# Designing a minibinder for a DinB family protein

An arginine, long and positively charged, sits on a helix near the C-terminal end of the target, a DinB family protein from Ignavibacteria. The binder is a 63-residue miniprotein. All structures and effects of sequence changes described here are inferred by computation, not measured.

Target sequence: MTRSENLVNFRRGFEKLRVALHNFTKQSFDFKPAPDKWSIREIILHLADSEAVGYTRCRKIIAEPATNINSYDQDIWAEELKYKDQDIDYALELFAQLRLSTFKLLEKIPEEKWSNYMIHPERGKITLDEWLAIYSNHVDVHINQMNRNFIEWQNTKSKTN

Starting binder: GLIMSPADIKIFFKLLKEFEGMSIEELERLLEDIKKMPDSEAKKIMIWAAEYALDEKQDKRVI

Predicted structure:
């Protein structure tokens, strides 16, 4: 996908997420399809925290290129930060502001900055273009995950009635 | 919407079991063929089951 296509998808990410959430009943938000799979609540909290990580990584690529960054363990974060107990509305508000702020920054970035990179401990060099491709797709991945979760939840209700 | 009848849920999981035995390449080709079908509830359910099976086979984590 081109940079322009990724920028459009990145900008539209929160609206797509908000629209998708209207499909899920409140009773489905805390359902886990399996012990090792997240609930819809946990997925939303992950989206917010991942957006915050991406926020800082994007800015480091632009301002402090060629620096090392740390990976993180998203399953440990979900467990130790108690995502199951957190407020979805705060997470959505945080995601929206982080995404908007980053998009506004990217609109103004001169061409020569797009080859700037960070160094990921497992993936190596990640350019700003590659950062954008990763984070532009991230909402779509998790919307699909939430849709699967909701279908599984409906299956449990059809079996009990 | 994603609200499905009990009959449609049964069809979805029957299709999913079939699709889980397919390779990523087979599922991608199948999805292309399904998308060419006329719009219907059956088409929607087939797409959802095929996409579910594909996502289970792929690691798309952001780390």
């Amino acid at each position: 996908m081109t940079r322009s296509e990724n920028l459009v998808n990145f900008r539209r990410g929160f609206e797509k997420l908000r629209v998708a959430l209207h499909n899920f009943t409140k009773q489905s938000f805390d359902f886990k399809p399996a012990p090792d799979k997240w609930s819809i609540r946990e997925i939303i909290l992950h989206l917010a925290d991942s957006e915050a990580v991406g926020y800082t990584r994007c800015r480091k690529i632009i301002a402090e290129p060629a620096t090392n960054i740390n990976s993180y363990d998203q399953d440990i974060w979900a467990e130790e930060l108690k995502y199951k107990d957190q407020d979805i509305d705060y997470a959505l508000e945080l995601f929206a502001q982080l995404r908007l702020s980053t998009f506004k920054l990217l609109e103004k970035i001169p061409e020569e900055k797009w080859s700037n990179y960070m160094i990921h401990p497992e993936r190596g060099k990640i350019t700003l273009d590659e950062w954008l491709a990763i984070y532009s797709n991230h909402v779509d991945v998790h919307i699909n995950q939430m849709n699967r979760n909701f279908i599984e939840w409906q299956n449990t209700k059809s079996k009990t009635n | 919407g994603l609200i499905m009848s009990p009959a449609d849920i049964k069809i979805f999981f029957k299709l999913l079991k079939e699709f889980e035995g397919m390779s990523i390449e087979e599922l991608e080709r199948l999805l292309e063929d399904i998308k060419k079908m006329p719009d219907s509830e059956a088409k929607k359910i087939m797409i959802w089951a095929a996409e579910y099976a594909l996502d289970e086979k792929q690691d798309k984590r952001v780390i």

Substitutions are always in the binder. Each variant is built on and compared with the baseline, the best design so far. The starting binder has no reliably modelled position on the target.

## Variant 1

Q: In what direction, if any, would p.Met4Phe with p.Ile9Leu move binding?

A: Downward, by prediction. The N-terminal loop gains an aromatic ring and helix 1 trades one branched side chain for another. Neither design docks convincingly, so contacts cannot explain the drop.

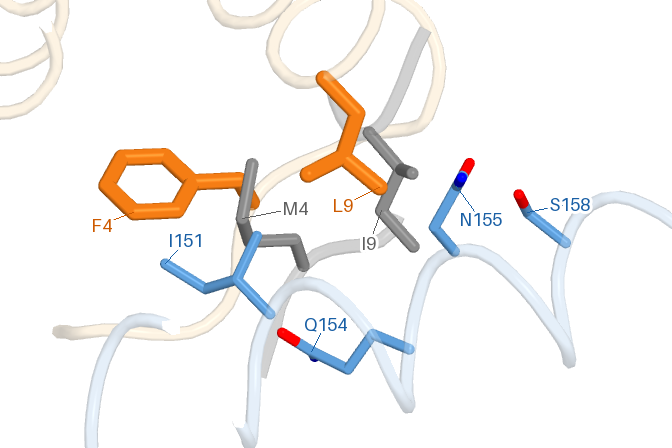
Binder substitutions p.Ile9Leu and p.Met4Phe (old side chains gray, new orange), with target Ile151, Gln154, Asn155 and Ser158 (blue). Throughout, dashed lines are the polar contacts of just the one model drawn; the description keeps to bonds found in a majority of the models.

## Variant 2

Q: Is the variant with p.Met4Phe and p.Ile63Phe predicted to be the better binder?

A: No, predicted worse. Both terminal loops now carry an extra phenylalanine, but the binder's placement remains uncertain.

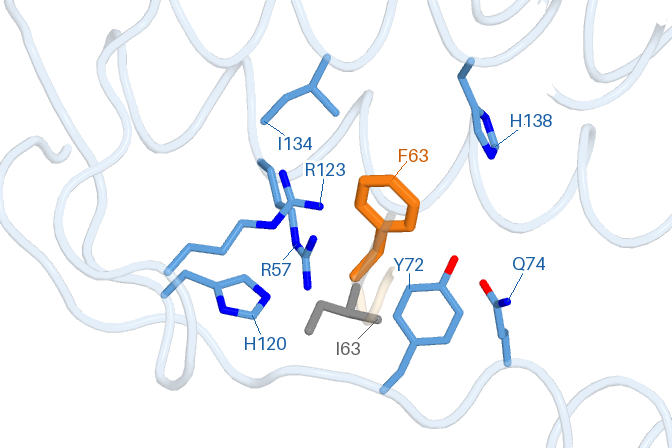
Binder p.Ile63Phe with target residues including Arg57, Tyr72 and His120.

## Variant 3

Q: After p.Met4Phe alone, does the binder hold the target more or less tightly?

A: Less tightly, the prediction suggests. Exchanging flexible methionine for a rigid ring is unfavorable by itself here, with no dependable structure to show why.

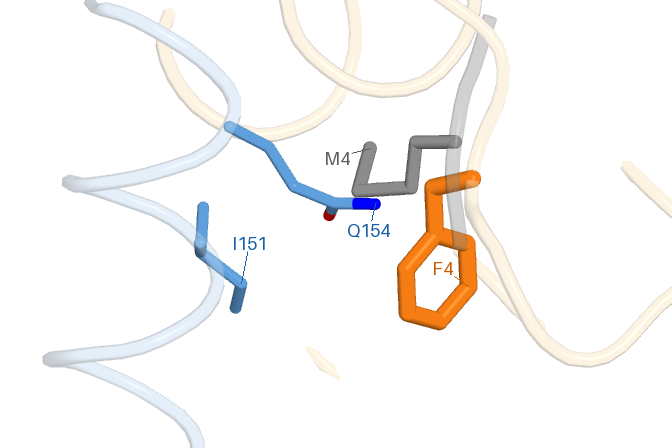
Binder p.Met4Phe with target Ile151 and Gln154.

## Variant 4

Q: After p.Ile63Phe alone, does predicted binding go down?

A: Yes, it goes down. Enlarging the last residue also leaves the binder without a settled position. The starting design remains the baseline.

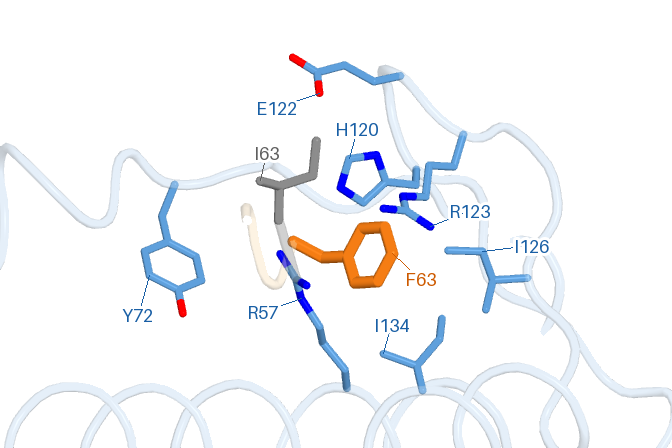
Binder p.Ile63Phe with target residues including Arg57, His120 and Arg123.

## Variant 5

Q: If the baseline acquires p.Pro6Lys and p.Ile9Leu, which way would binding move?

A: Upward, by prediction, and this becomes the baseline. A credible complex appears, with Lys6 resting on target Ser158 and Leu9 on target Gln154. Both sit in helix 1. Replacing proline may let that helix begin differently, but neither substitution is tested alone, so credit goes to the pair.

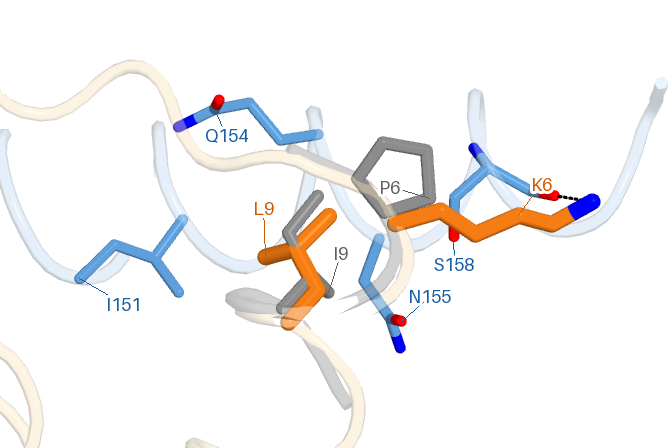
Binder p.Ile9Leu and p.Pro6Lys with target Ile151, Gln154, Asn155 and Ser158.

## Variant 6

Q: Would you expect p.Met4Phe, p.Asp33Glu and p.Asp55Ala to help the binder engage?

A: No, they should hinder it, and the docking becomes uncertain. In the baseline, Met4 lies against target Ile151, while Asp55 in helix 3 hydrogen-bonds to target Asn144 and forms a salt bridge with target Arg148. Alanine's side chain can do neither. Asp33, in helix 2, has no lasting target contact. The blame cannot be divided.

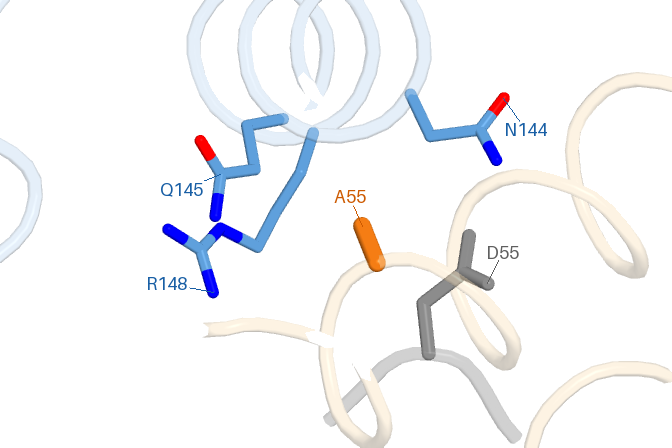
Binder p.Asp55Ala with target Asn144, Gln145 and Arg148.

## Variant 7

Q: In what direction would p.Met4Phe alone move binding on this baseline?

A: Sharply downward, by prediction. Met4 packs against target Ile151 and its backbone hydrogen-bonds to target Gln154; with phenylalanine, no reliable complex forms. The ring may fit poorly in this particular sequence context.

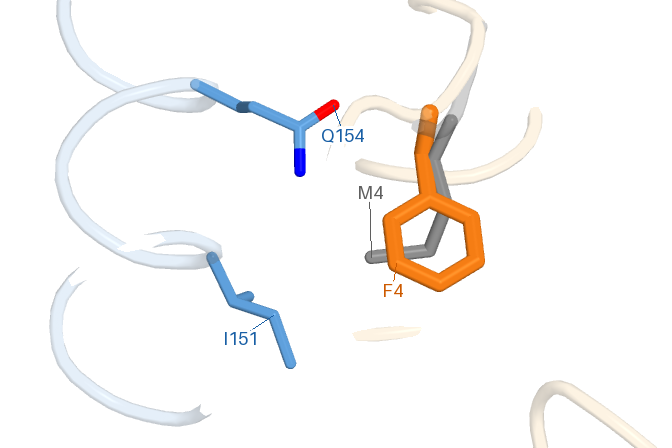
Binder p.Met4Phe, overlaid on the earlier design's pose, with target Ile151 and Gln154.

## Variant 8

Q: Is the variant with p.Ile3Asn, p.Glu56Asp and p.Asp59Ala predicted to bind better?

A: No, predicted far worse, with no trustworthy docking. Ile3 in the N-terminal loop had covered target Phe150, a hydrophobic partner ill suited to asparagine. Glu56 in helix 3 had formed salt bridges with target Lys37 and Arg148, which shorter aspartate may struggle to reach. Loop residue Asp59 had no consistent partner. Any of these changes could contribute.

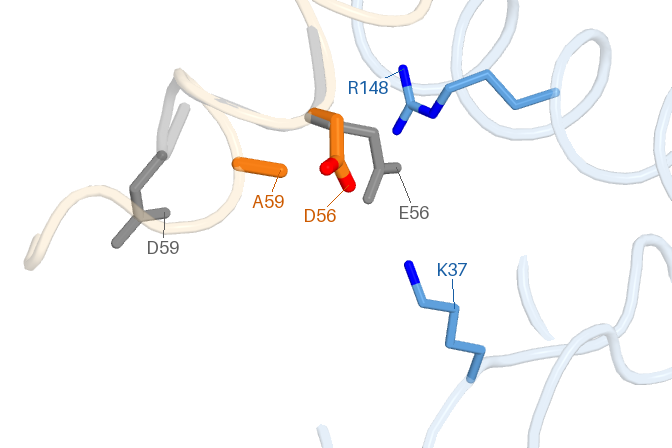
Binder p.Glu56Asp and p.Asp59Ala, overlaid on the earlier design's pose, with target Lys37 and Arg148.

## Variant 9

Q: After p.Met4Phe, p.Trp48Ile and p.Ile63Phe, is binding tighter or looser?

A: Much tighter in the prediction, and all three carry forward. Phe4 keeps methionine's contacts. Ile48 in helix 3 reaches target Ile151, whereas tryptophan had no stable contact. Phe63 keeps the backbone hydrogen bonds to target Arg57 and His120 and adds packing on target Ser71.

Binder Phe12 and Leu16 now lean on target Arg148, which loses its salt bridge to binder Asp55. Removing bulky tryptophan may let the helices settle differently and accommodate the previously unfavorable phenylalanines, but p.Trp48Ile is never tested alone.

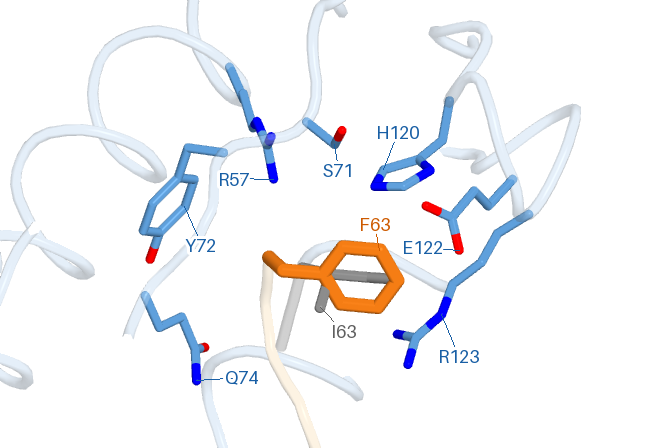
Binder p.Ile63Phe with target residues including Arg57, Ser71 and His120.

## Variant 10

Q: After p.Leu2Tyr, p.Arg61Gln and p.Val62Leu, does predicted binding go down?

A: Yes, steeply, and the binder loses its defined position. Both terminal loops are affected. Leu2 had nestled against target Asn23, Asn147 and Phe150, and Val62 against target Ile134, Tyr135 and His138; larger replacements may crowd these spots. Arg61's backbone had hydrogen-bonded to target Arg123. No single cause can be identified.

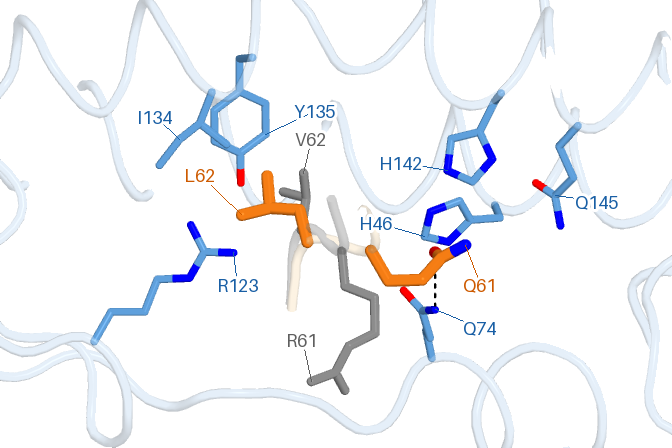
Binder p.Val62Leu and p.Arg61Gln with target residues including Arg123, Ile134 and Tyr135.

## Variant 11

Q: If the baseline acquires p.Lys6Arg, p.Phe12Tyr and p.Leu16Phe, which way would binding move?

A: Far downward, by prediction. In helix 1, Arg6 adds a hydrogen bond to the backbone of target Ser158 and touches target Asn161. Tyr12 keeps target Ile151 but leaves Arg148, while Phe16 stays on Arg148 as leucine did. Binder Leu2 and Ile48 lose contact with target Asn23 and Ile151, respectively. Added bulk may be shifting the interface.

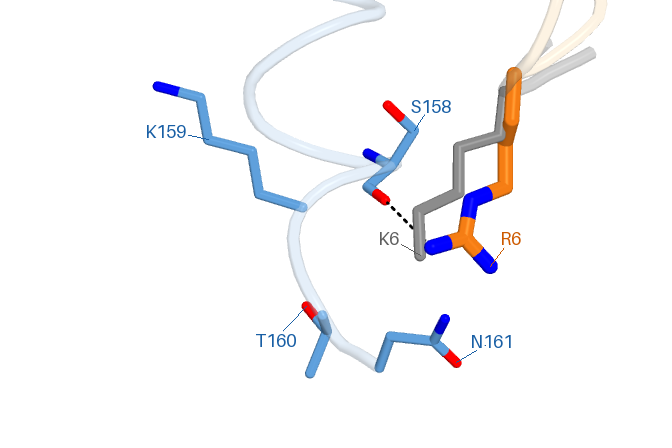
Binder p.Lys6Arg with target Ser158, Lys159, Thr160 and Asn161.

## Variant 12

Q: Would you expect p.Tyr52Val to help the binder engage?

A: Yes, it should help, and it joins the baseline. Tyr52 in helix 3 had touched target Gln145 and hydrogen-bonded to target Arg148. Valine packs against target Asn144 and Arg148 instead. Binder Glu56 gains a salt bridge with Arg148, and binder Phe63 a backbone hydrogen bond with target Tyr72.

The smaller side chain may give the arginine room to pair with glutamate. That apparently outweighs the losses, which include binder Ile48's contact with target Ile151 and binder Asp59's salt bridge with target Arg123.

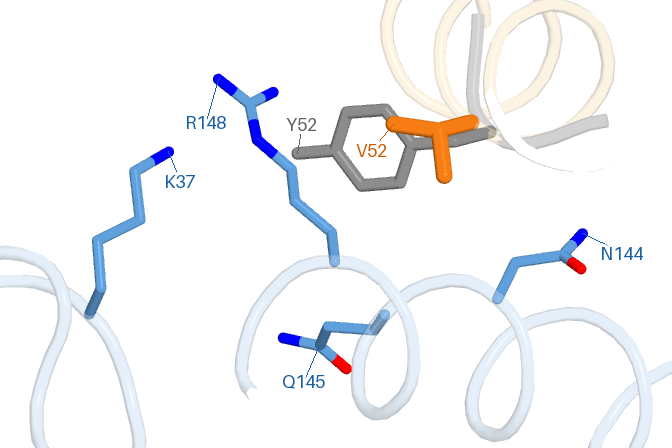
Binder p.Tyr52Val with target Lys37, Asn144, Gln145 and Arg148.

## Variant 13

Q: In what direction would p.Leu9Phe with p.Asp55Ala move binding?

A: Strongly downward, by prediction. Phe9 spreads beyond target Gln154 onto Ile151, Asn155 and Ser158, but binder Phe13 loses its hold on Ile151. Ala55 still touches target Val141 but gives up aspartate's hydrogen bond to target Asn144. Binder Val62's backbone bond to target Tyr72 also disappears. Either substitution may be responsible; wider contact at one position does not guarantee a better interface.

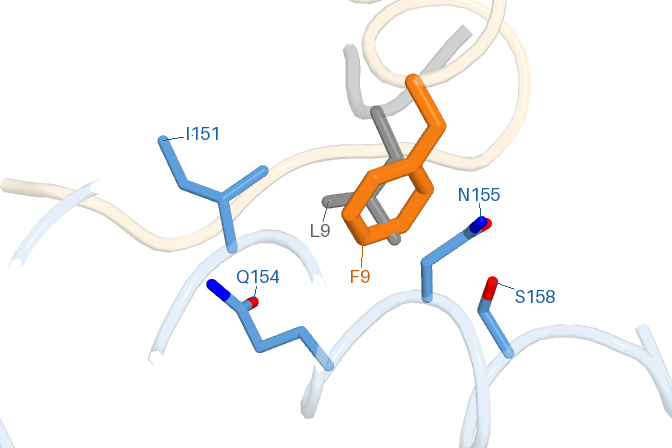
Binder p.Leu9Phe with target Ile151, Gln154, Asn155 and Ser158.

## Variant 14

Q: Is the p.Arg61Gln variant predicted to be the better binder?

A: No, predicted worse. Arg61's backbone hydrogen-bonds to target Arg123, whereas Gln61 only grazes target Gln74, His138, Val141 and His142. Since the lost bond belongs to the backbone, arginine may help indirectly by positioning the C-terminal loop.

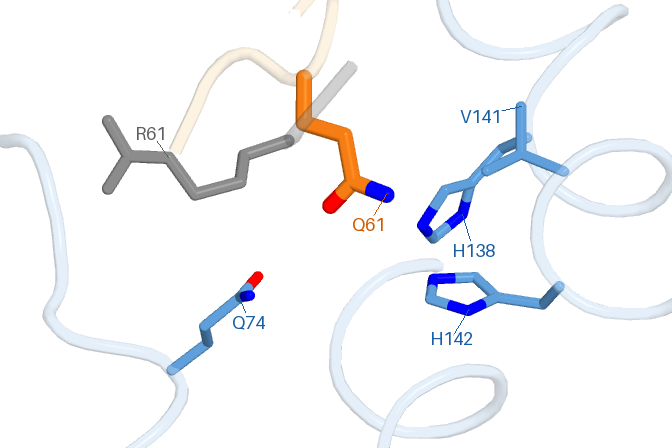
Binder p.Arg61Gln with target Gln74, His138, Val141 and His142.

## Variant 15

Q: After p.Lys60Gln, does the binder hold on more or less tightly?

A: Apparently neither; predicted binding is about the same, and Lys60 stays. Both side chains rest on target Val141, suggesting that this loop contact needs no charge. Binder Phe63's backbone bond to target Tyr72 is lost without evident cost.

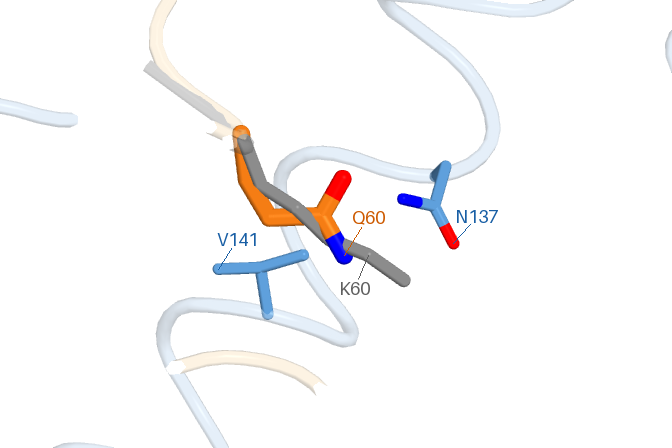
Binder p.Lys60Gln with target Asn137 and Val141.

## Variant 16

Q: After p.Lys6Arg alone, does predicted binding go down?

A: No, it stays roughly level, and Lys6 is retained. Lysine lies against target Ser158, while arginine merely brushes Ser158 and Asn161. This hints that positions 12 and 16 caused variant 11's decline, although the baseline has since changed.

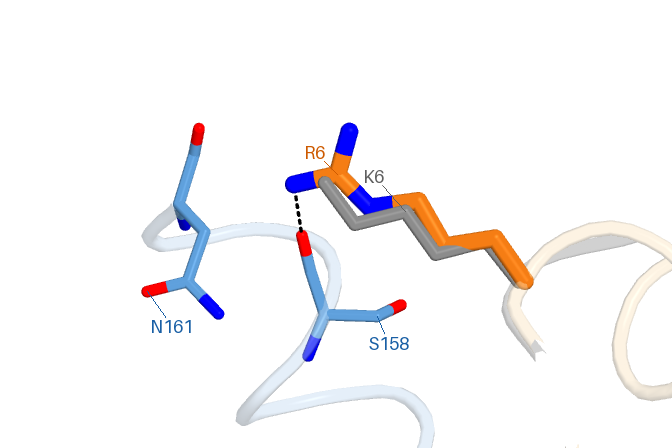
Binder p.Lys6Arg with target Ser158 and Asn161.

## Variant 17

Q: If the baseline acquires p.Leu2Trp, which way would binding move?

A: Downward, by prediction. Tryptophan keeps leucine's packing on target Asn23, Asn147 and Phe150 and adds hydrogen bonds to Asn23. However, the backbone bond to target Gln154 disappears, and binder Ile3 leaves Phe150. The large ring probably displaces the loop, consistent with the poor showing of the variant carrying Tyr2.

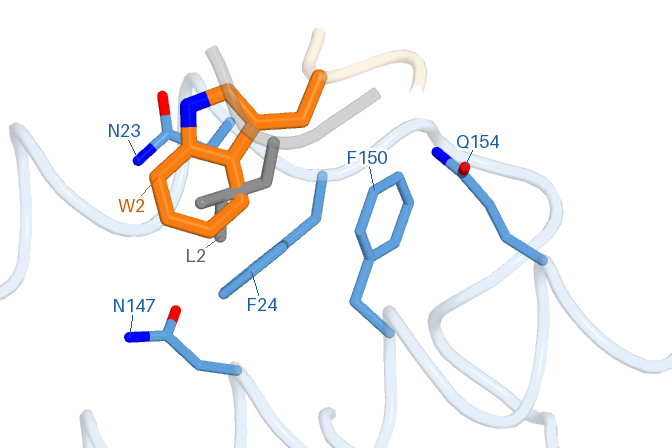
Binder p.Leu2Trp with target Asn23, Phe24, Asn147, Phe150 and Gln154.

## Variant 18

Q: Would you expect p.Phe63Glu to help the binder engage?

A: Yes, it should help, and it is kept. The backbone bonds to target Arg57, Tyr72 and His120 persist. Glutamate gives up the ring's packing on target Ser71, His120 and Glu122, but lies against target Gln74 and hydrogen-bonds to its backbone. Binder Arg61 also gains contact with Gln74. These additions seem to outweigh any repulsion from nearby target Asp73.

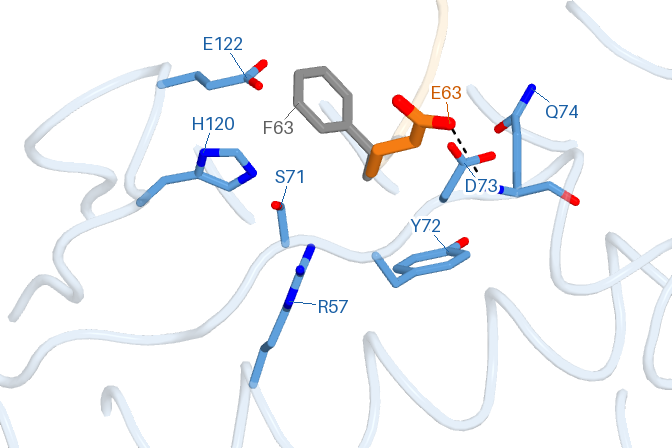
Binder p.Phe63Glu with target residues including Arg57, Tyr72, Asp73 and Gln74.

## The final design

Variant 18 is the best overall, predicted to bind far better than the start through a confidently modelled interface. It carries p.Met4Phe, p.Pro6Lys, p.Ile9Leu, p.Trp48Ile, p.Tyr52Val and p.Ile63Glu.

Final binder: GLIFSKADLKIFFKLLKEFEGMSIEELERLLEDIKKMPDSEAKKIMIIAAEVALDEKQDKRVE

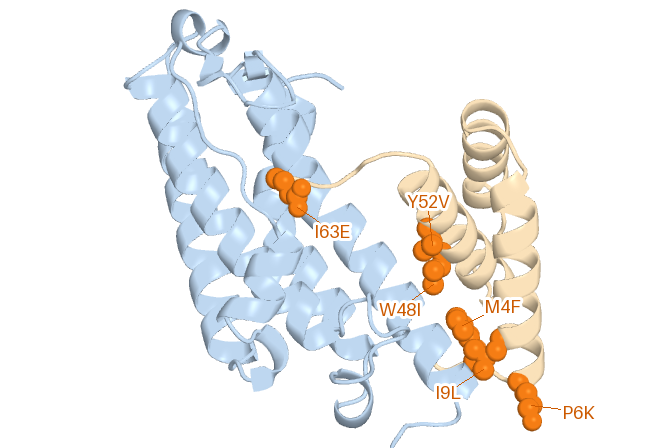
The final complex, with the target pale blue, the binder pale orange and side chains that differ from the start as orange spheres.

## What this target wants

The predictions favor hydrophobic side chains along target Phe150, Ile151 and Gln154, supplied by binder Leu2, Ile3, Phe4, Leu9, Phe12 and Phe13. Phenylalanine at position 4 is tolerated only in some contexts.

Around target Arg148, they favor modest hydrophobic residues, binder Leu16 and Val52, with Glu56 providing the opposite charge. Binder Asp55 hydrogen-bonds to target Asn144 nearby.

The binder's tail attaches largely through its backbone, with Arg61, compact Val62 against target Ile134, Tyr135 and His138, and Glu63 reaching target Gln74. Positions 6 and 60 each tolerate a similar polar replacement.

The predictions argue against tryptophan at position 2, tyrosine at 52 and glutamine at 61. With less certainty, because these were tested only in combinations, they also discourage alanine at 55 and extra bulk at 9, 12, 16 and 62.